Biochemist: The target is an RNA polymerase sigma subunit from Paenibacillus, or possibly one domain of it: MGSVKIDIHEKDRKYTQTYALNTPKGVARLLRDRYRIAERRFKGDTAASDILIDLSSAIESAGLTQRQAEALALVHGKWQLTHQEAAKVMGVGRRSVTQFVNEVYGKLAAIYKRWNYGEIIVEYTETEGERDIER

The starting design is a 66-residue minibinder: MTEEERLKVLEEILKDDKDFQPAKEFIREILKSGVGMSLATILFHLGFGDLEELKKAYEKYKKENQ

Backbone model:
């Protein structure tokens, strides 16, 4: 007798992301997730710092053109504009922005290849506000 | 498009972004200063660095422009 309220809380989940940095696709994924990796530095994760330092060094070594660097900053910098938004700022077509960032991914992947970088694996924790009761 | 026109577009896109608001006046100052720092260079330092890195770059451009 009486009612039972079932309250399922699965707040902390772990999952992994793999970044094959010697490929353009893996570089694009790392750049997309850069902000999440940056947050881990405040938890004392020295590997996260090393990843970001190496990314900065790769960007400095890549020989990006001015348009490539601008597209990189707009799309993958702190504000993460869409390609359409970046195109408006740059005064170019959306497809040109897509071409510029794809060229960036290729140039960075070439740097990582030269460094003998392979895959890196980052484990993330989902926290707070996530209710995943049914799968 | 002029650099100021590009900045206005960026301002509209980021009008509600709290981190952009203090930066936009500094960006405008740099563009008006005549030190030859393009919006592309400004956005690179700010997007992959921070406001302090942008300040350092600006000081370097000012020295080289003397």
């Amino acid at each position: 007798m009486g009612s039972v309220k079932i309250d399922i809380h699965e707040k902390d989940r772990k999952y992994t992301q793999t970044y094959a940095l010697n490929t353009p696709k893996g570089v694009a994924r790392l750049l997309r997730d850069r902000y999440r990796i940056a947050e881990r530095r405040f938890k004392g994760d020295t590997a996260a710092s090393d990843i970001l330092i190496d990314l900065s060094s790769a960007i400095e070594s890549a020989g990006l053109t001015q348009r490539q660097a601008e597209a990189l900053a707009l799309v993958h910098g702190k504000w993460q504009l869409t390609h359409q938004e970046a195109a408006k700022v740059m005064g170019v077509g959306r497809r040109s922005v897509t071409q510029f960032v794809n060229e960036v991914y290729g140039k960075l992947a070439a740097i990582y290849k030269r460094w003998n970088y392979g895959e890196i694996i980052v484990e993330y924790t989902e926290t707070e506000g996530e209710r995943d009761i049914e799968r | 498009m002029t650099e100021e026109e590009r900045l206005k577009v960026l301002e509209e896109i980021l009008k509600d972004d709290k981190d952009f608001q203090p930066a936009k006046e500094f960006i405008r100052e740099i563009l008006k200063s005549g030190v030859g720092m393009s919006l592309a260079t400004i956005l690179f330092h700010l997007g992959f660095g921070d406001l302090e890195e942008l300040k350092k770059a600006y000081e370097k451009y000012k020295k080289e422009n003397q």

Where do they meet?

Structural biologist: Every structure and binding effect here is computed, not measured. The binder's helix 3 sets F44 and F48 against a largely hydrophobic target patch including I59, L72 and A73. Binder L14, F20 and L46 gather around the target's loop residue W79. From helix 1, V9 and L10 touch target V89, and R6 forms a salt bridge with target E70.

Biochemist: Call the best design so far the parent. In the first round, is K32E predicted to bind more strongly or more weakly than its parent?

Structural biologist: More strongly, so it becomes the parent. Neither side chain at this helix 2 position steadily touches the target. Binder L43 trades target L74 for W79, but the contacts don't explain the gain.

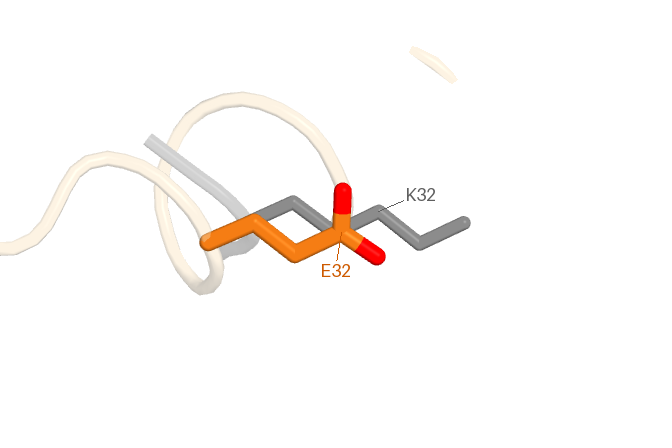
K32E, with no target residue near enough to draw; close-ups show old side chains gray, new ones orange and target residues blue. In every panel, a dashed line is a polar contact in that particular model; the discussion ignores those that don't recur across predictions.

Biochemist: How does L46P compare with the parent in predicted affinity?

Structural biologist: It falls far short. In helix 3, L46 lies against target W79 and its backbone hydrogen-bonds to target K78. Proline loses both and the binder shifts. Lacking an amide hydrogen, it probably distorts the backbone that meets this loop.

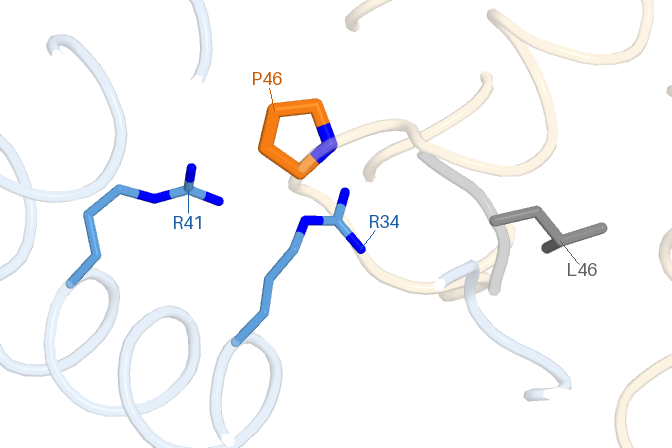
L46P with target R34 and R41, the old binder overlaid on the new pose.

Biochemist: Is L14M tolerated without loss of predicted affinity?

Structural biologist: No, affinity drops. Both side chains reach target W79 from helix 1, so the contacts offer no explanation. Flexible methionine may simply fit less snugly.

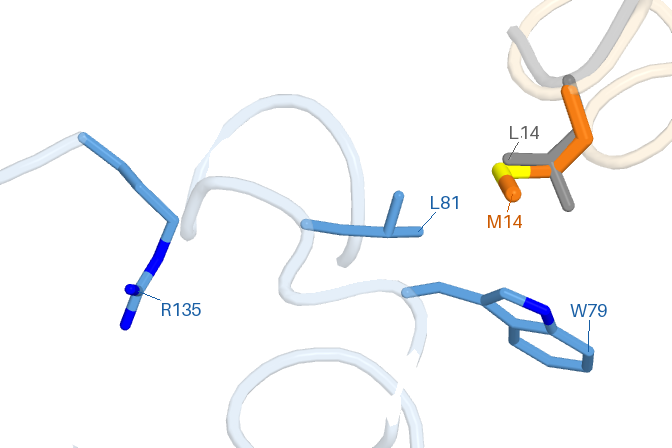
L14M with target W79, L81 and R135.

Biochemist: Is F44V+G47E a stronger or weaker binder in the model?

Structural biologist: Much weaker. F44 spans target I59, A69 and A73, whereas valine reaches only A69. Glutamate gains a salt bridge to target R34 and a hydrogen bond to Y35, but replaces glycine's backbone-to-backbone bond with K78 by a different link. Either substitution could be costly.

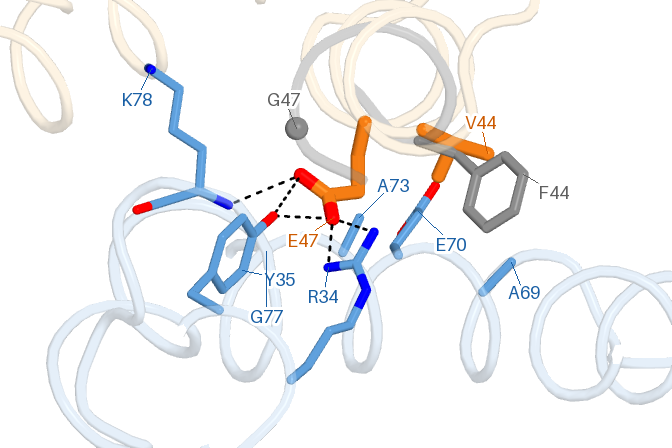
F44V+G47E with target R34, Y35, A69, E70, A73, G77 and K78.

Biochemist: Where does S38E+T41I stand against the parent?

Structural biologist: Its predicted affinity is lower. Binder S38, in a loop, and T41, in helix 3, only graze target Q66, and their replacements make no lasting contact. The binder shifts, and its A40 leaves target E70. Serine and threonine may help stabilize the start of the helix.

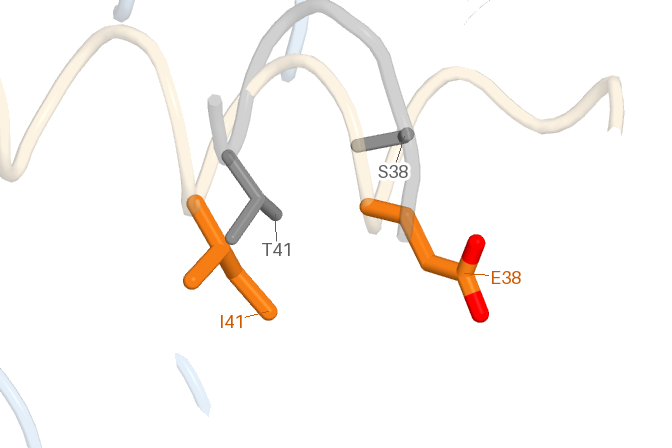
S38E+T41I, the old binder overlaid on the new pose, with no target residue near enough to draw.

Biochemist: Does predicted affinity survive L46Q?

Structural biologist: No, some is lost. Glutamine still touches target W79, but the backbone bonds from binder positions 46 and 47 to target K78 disappear. Nonpolar leucine probably suits the tryptophan ring better and steadies that backbone.

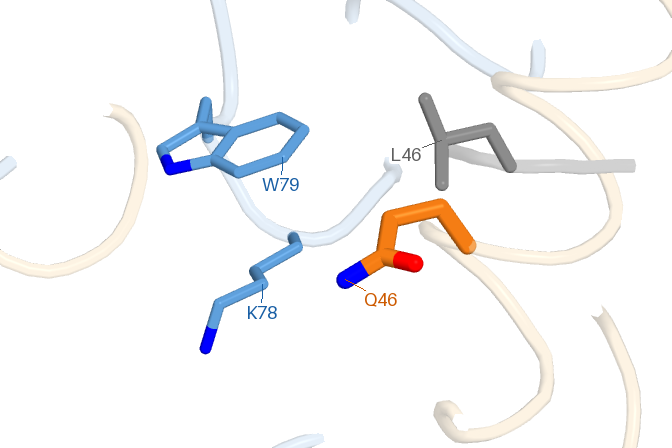
L46Q with target K78 and W79.

Biochemist: Is L10Y+F48P expected to be stronger or weaker?

Structural biologist: Far weaker. Tyrosine keeps leucine's contacts with target W79 and V89 and adds L74 and L81. Proline, however, gives up F48's whole pocket, including target L31, R34, I59 and L72, and just brushes K78. I suspect the emptied pocket, though the substitutions aren't separated.

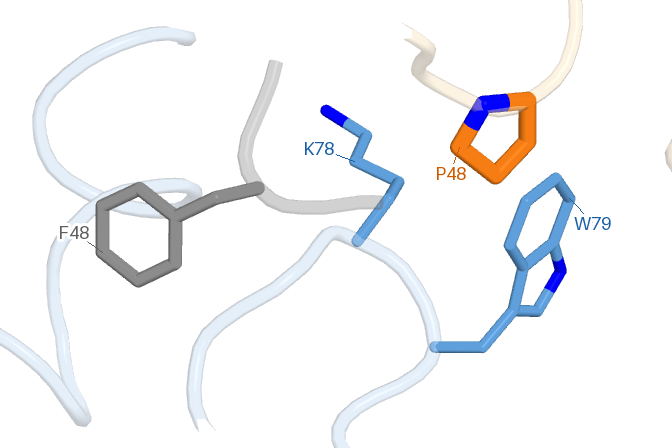
F48P with target K78 and W79, the old binder overlaid on the new pose.

Biochemist: How does G47A compare in computed affinity?

Structural biologist: It outperforms the parent and replaces it. Alanine keeps the backbone bond to target K78 while its methyl touches target A73 and W79. Binder G49 also gains a backbone bond to K78, though F48 loses one to target R34. The methyl likely fills a small gap, and alanine favors a helix more than glycine does.

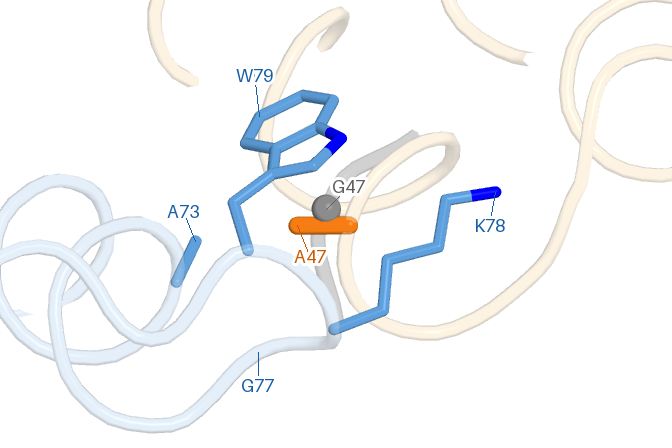
G47A with target A73, G77, K78 and W79.

Biochemist: Is A47E tolerated, according to the prediction?

Structural biologist: No, affinity falls sharply. Glutamate again bonds with target R34 and Y35, but loses alanine's contacts with A73 and W79 and its backbone pairing with K78. The salt bridge apparently cannot repay the loss of that close fit.

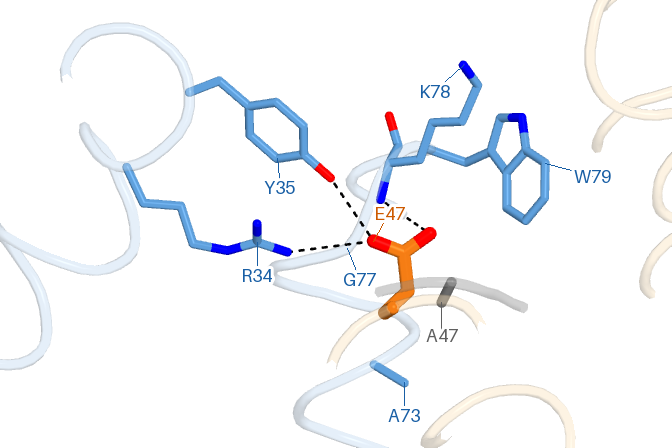
A47E with target R34, Y35, A73, G77, K78 and W79.

Biochemist: Does V9E+L14A strengthen or weaken predicted binding?

Structural biologist: It weakens it greatly. In helix 1, position 9 still touches target K88 and V89, and position 14 still touches W79, but binder L46 and G49 lose their backbone bonds to target K78. Less hydrophobic cover may loosen the interface, though neither substitution can be singled out.

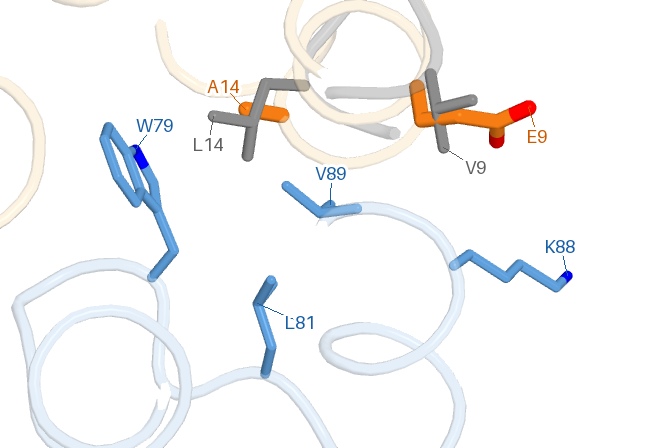
V9E+L14A with target W79, L81, K88 and V89.

Biochemist: How does F48R measure up to the parent?

Structural biologist: Its predicted affinity is far lower. Phenylalanine nestles among target R34, L72, A73, H76 and G77. Arginine instead hydrogen-bonds to target S56, touches I59 and forms a salt bridge with E60. Those polar links seem a poor exchange for a ring in the pocket.

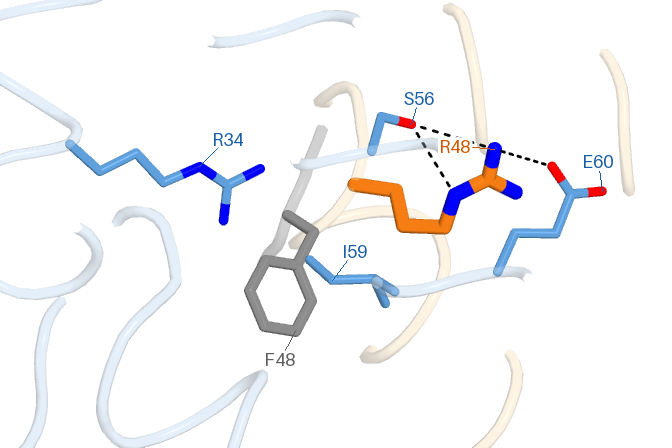
F48R with target R34, S56, I59 and E60, the old binder overlaid on the new pose.

Biochemist: Can the parent take A47V without losing predicted affinity?

Structural biologist: No, the loss is large. Valine still touches target A73, and its backbone bonds to R34, but the W79 contact and K78 backbone pairing go. Given the glutamate result too, the space probably fits little more than a methyl.

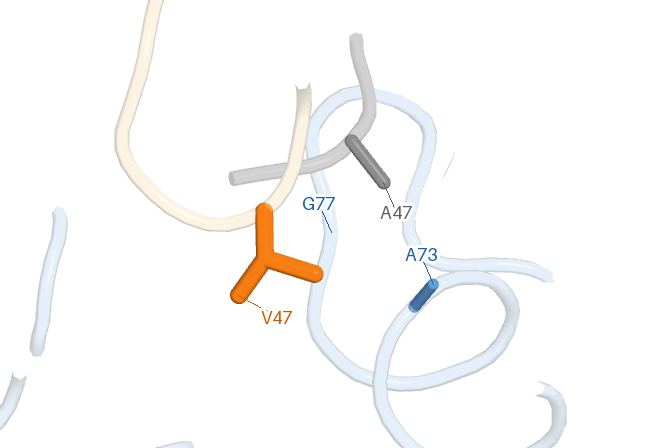
A47V with target A73 and G77, the old binder overlaid on the new pose.

Biochemist: Is K56E+K60E modelled as stronger or weaker?

Structural biologist: Neither, it is about on par, and the parent stays. These helix 4 positions make no steady target contact with either charge, which may be why the reversal matters so little.

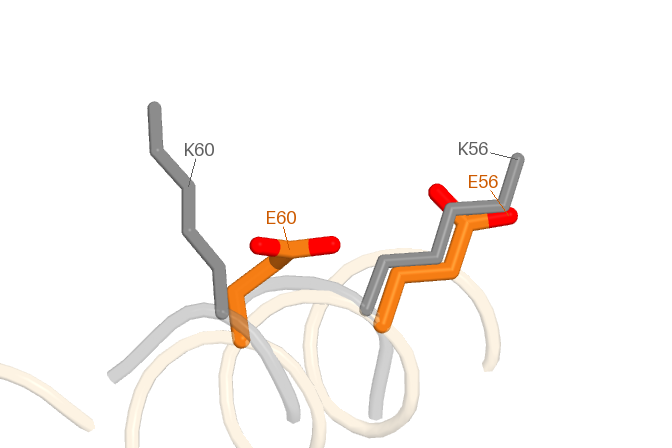
K56E+K60E, with no target residue near enough to draw.

Biochemist: How does R6S+A40R compare in expected affinity?

Structural biologist: It falls short. Serine gives up R6's salt bridge to target E70, while hydrogen-bonding to the V89 backbone. At position 40 in helix 3, where alanine rests against target Q66 and E70, arginine bonds to both but approaches positively charged target R67. That repulsion or the loss of R6 could be responsible.

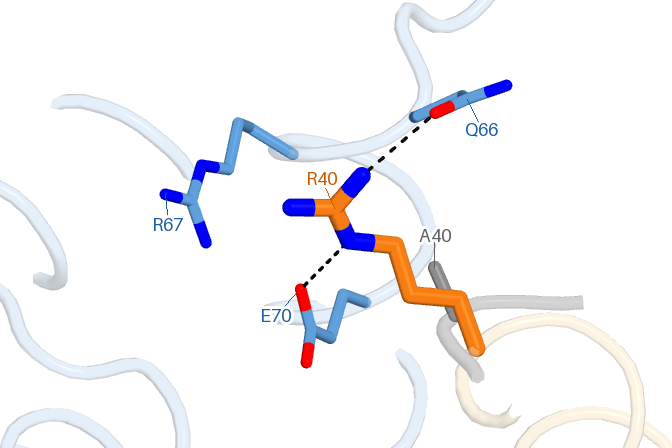
A40R with target Q66, R67 and E70.

Biochemist: Is F20I+L43I tolerated in the model?

Structural biologist: Yes, and predicted affinity even improves, so both are kept. In helix 2, I20 retains phenylalanine's contact with target W79. In helix 3, position 43 switches from W79 to target L74, and binder D19 gains a salt bridge with target K78. The isoleucines may fit better around the loop, but the credit can't be divided.

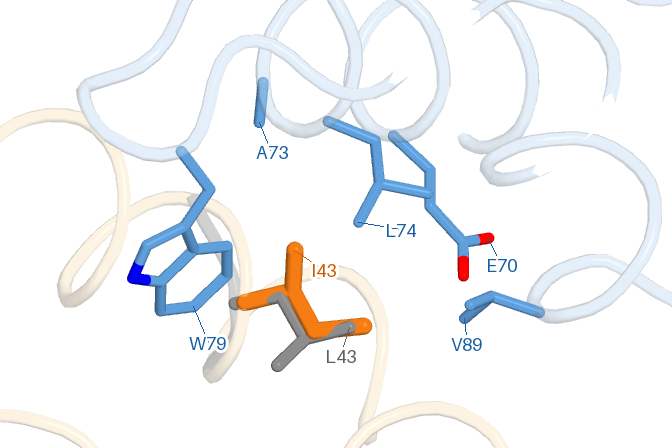
L43I with target E70, A73, L74, W79 and V89.

Biochemist: Is M1F a stronger or weaker predicted binder?

Structural biologist: Much weaker. At the binder's N-terminus, methionine only skims target K88 and G91, while phenylalanine rests against G91. That small difference doesn't account for so large a loss.

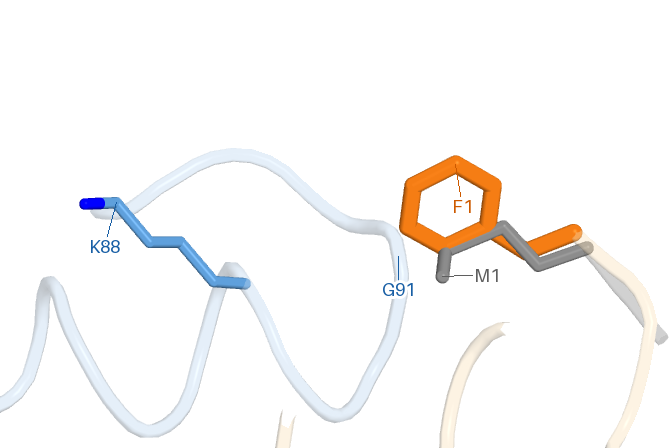
M1F with target K88 and G91.

Biochemist: Which design is best overall?

Structural biologist: The one carrying F20I+K32E+L43I+G47A. It is predicted to bind far better than the start, with a confidently modelled interface: MTEEERLKVLEEILKDDKDIQPAKEFIREILESGVGMSLATIIFHLAFGDLEELKKAYEKYKKENQ

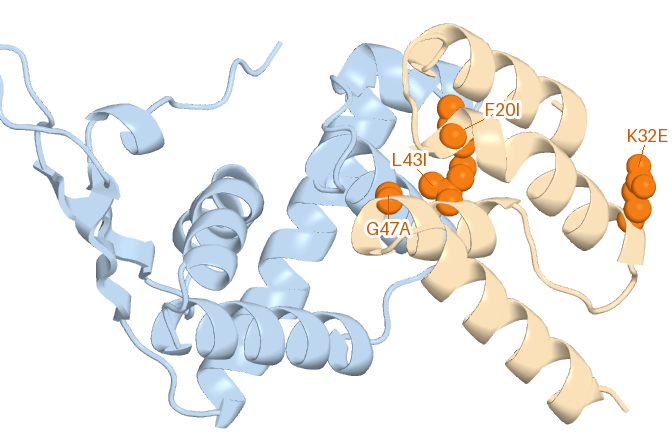
The final complex, target pale blue and binder pale orange, with side chains that differ from the start as orange spheres.

Biochemist: So what does this target want from a binder?

Structural biologist: The predictions favor a closely fitting, hydrophobic helix 3. That means phenylalanine at 48 in the pocket by target L72 and A73, probably another at 44, and alanine at 47, with the backbone of 46, 47 and 49 hydrogen-bonding to target K78. Around target W79 they favor leucine at 14 and 46, and the isoleucine pair at 20 and 43, the latter facing target L74. The best design also keeps nonpolar V9 and L10 against target V89, and salt bridges from R6 to target E70 and D19 to target K78. Glutamate at 32 is favored for unclear reasons.

They argue against proline or glutamine at 46, valine or glutamate at 47, arginine at 48 and phenylalanine at 1. Above all, avoid trading close hydrophobic fit and backbone bonds for a new salt bridge.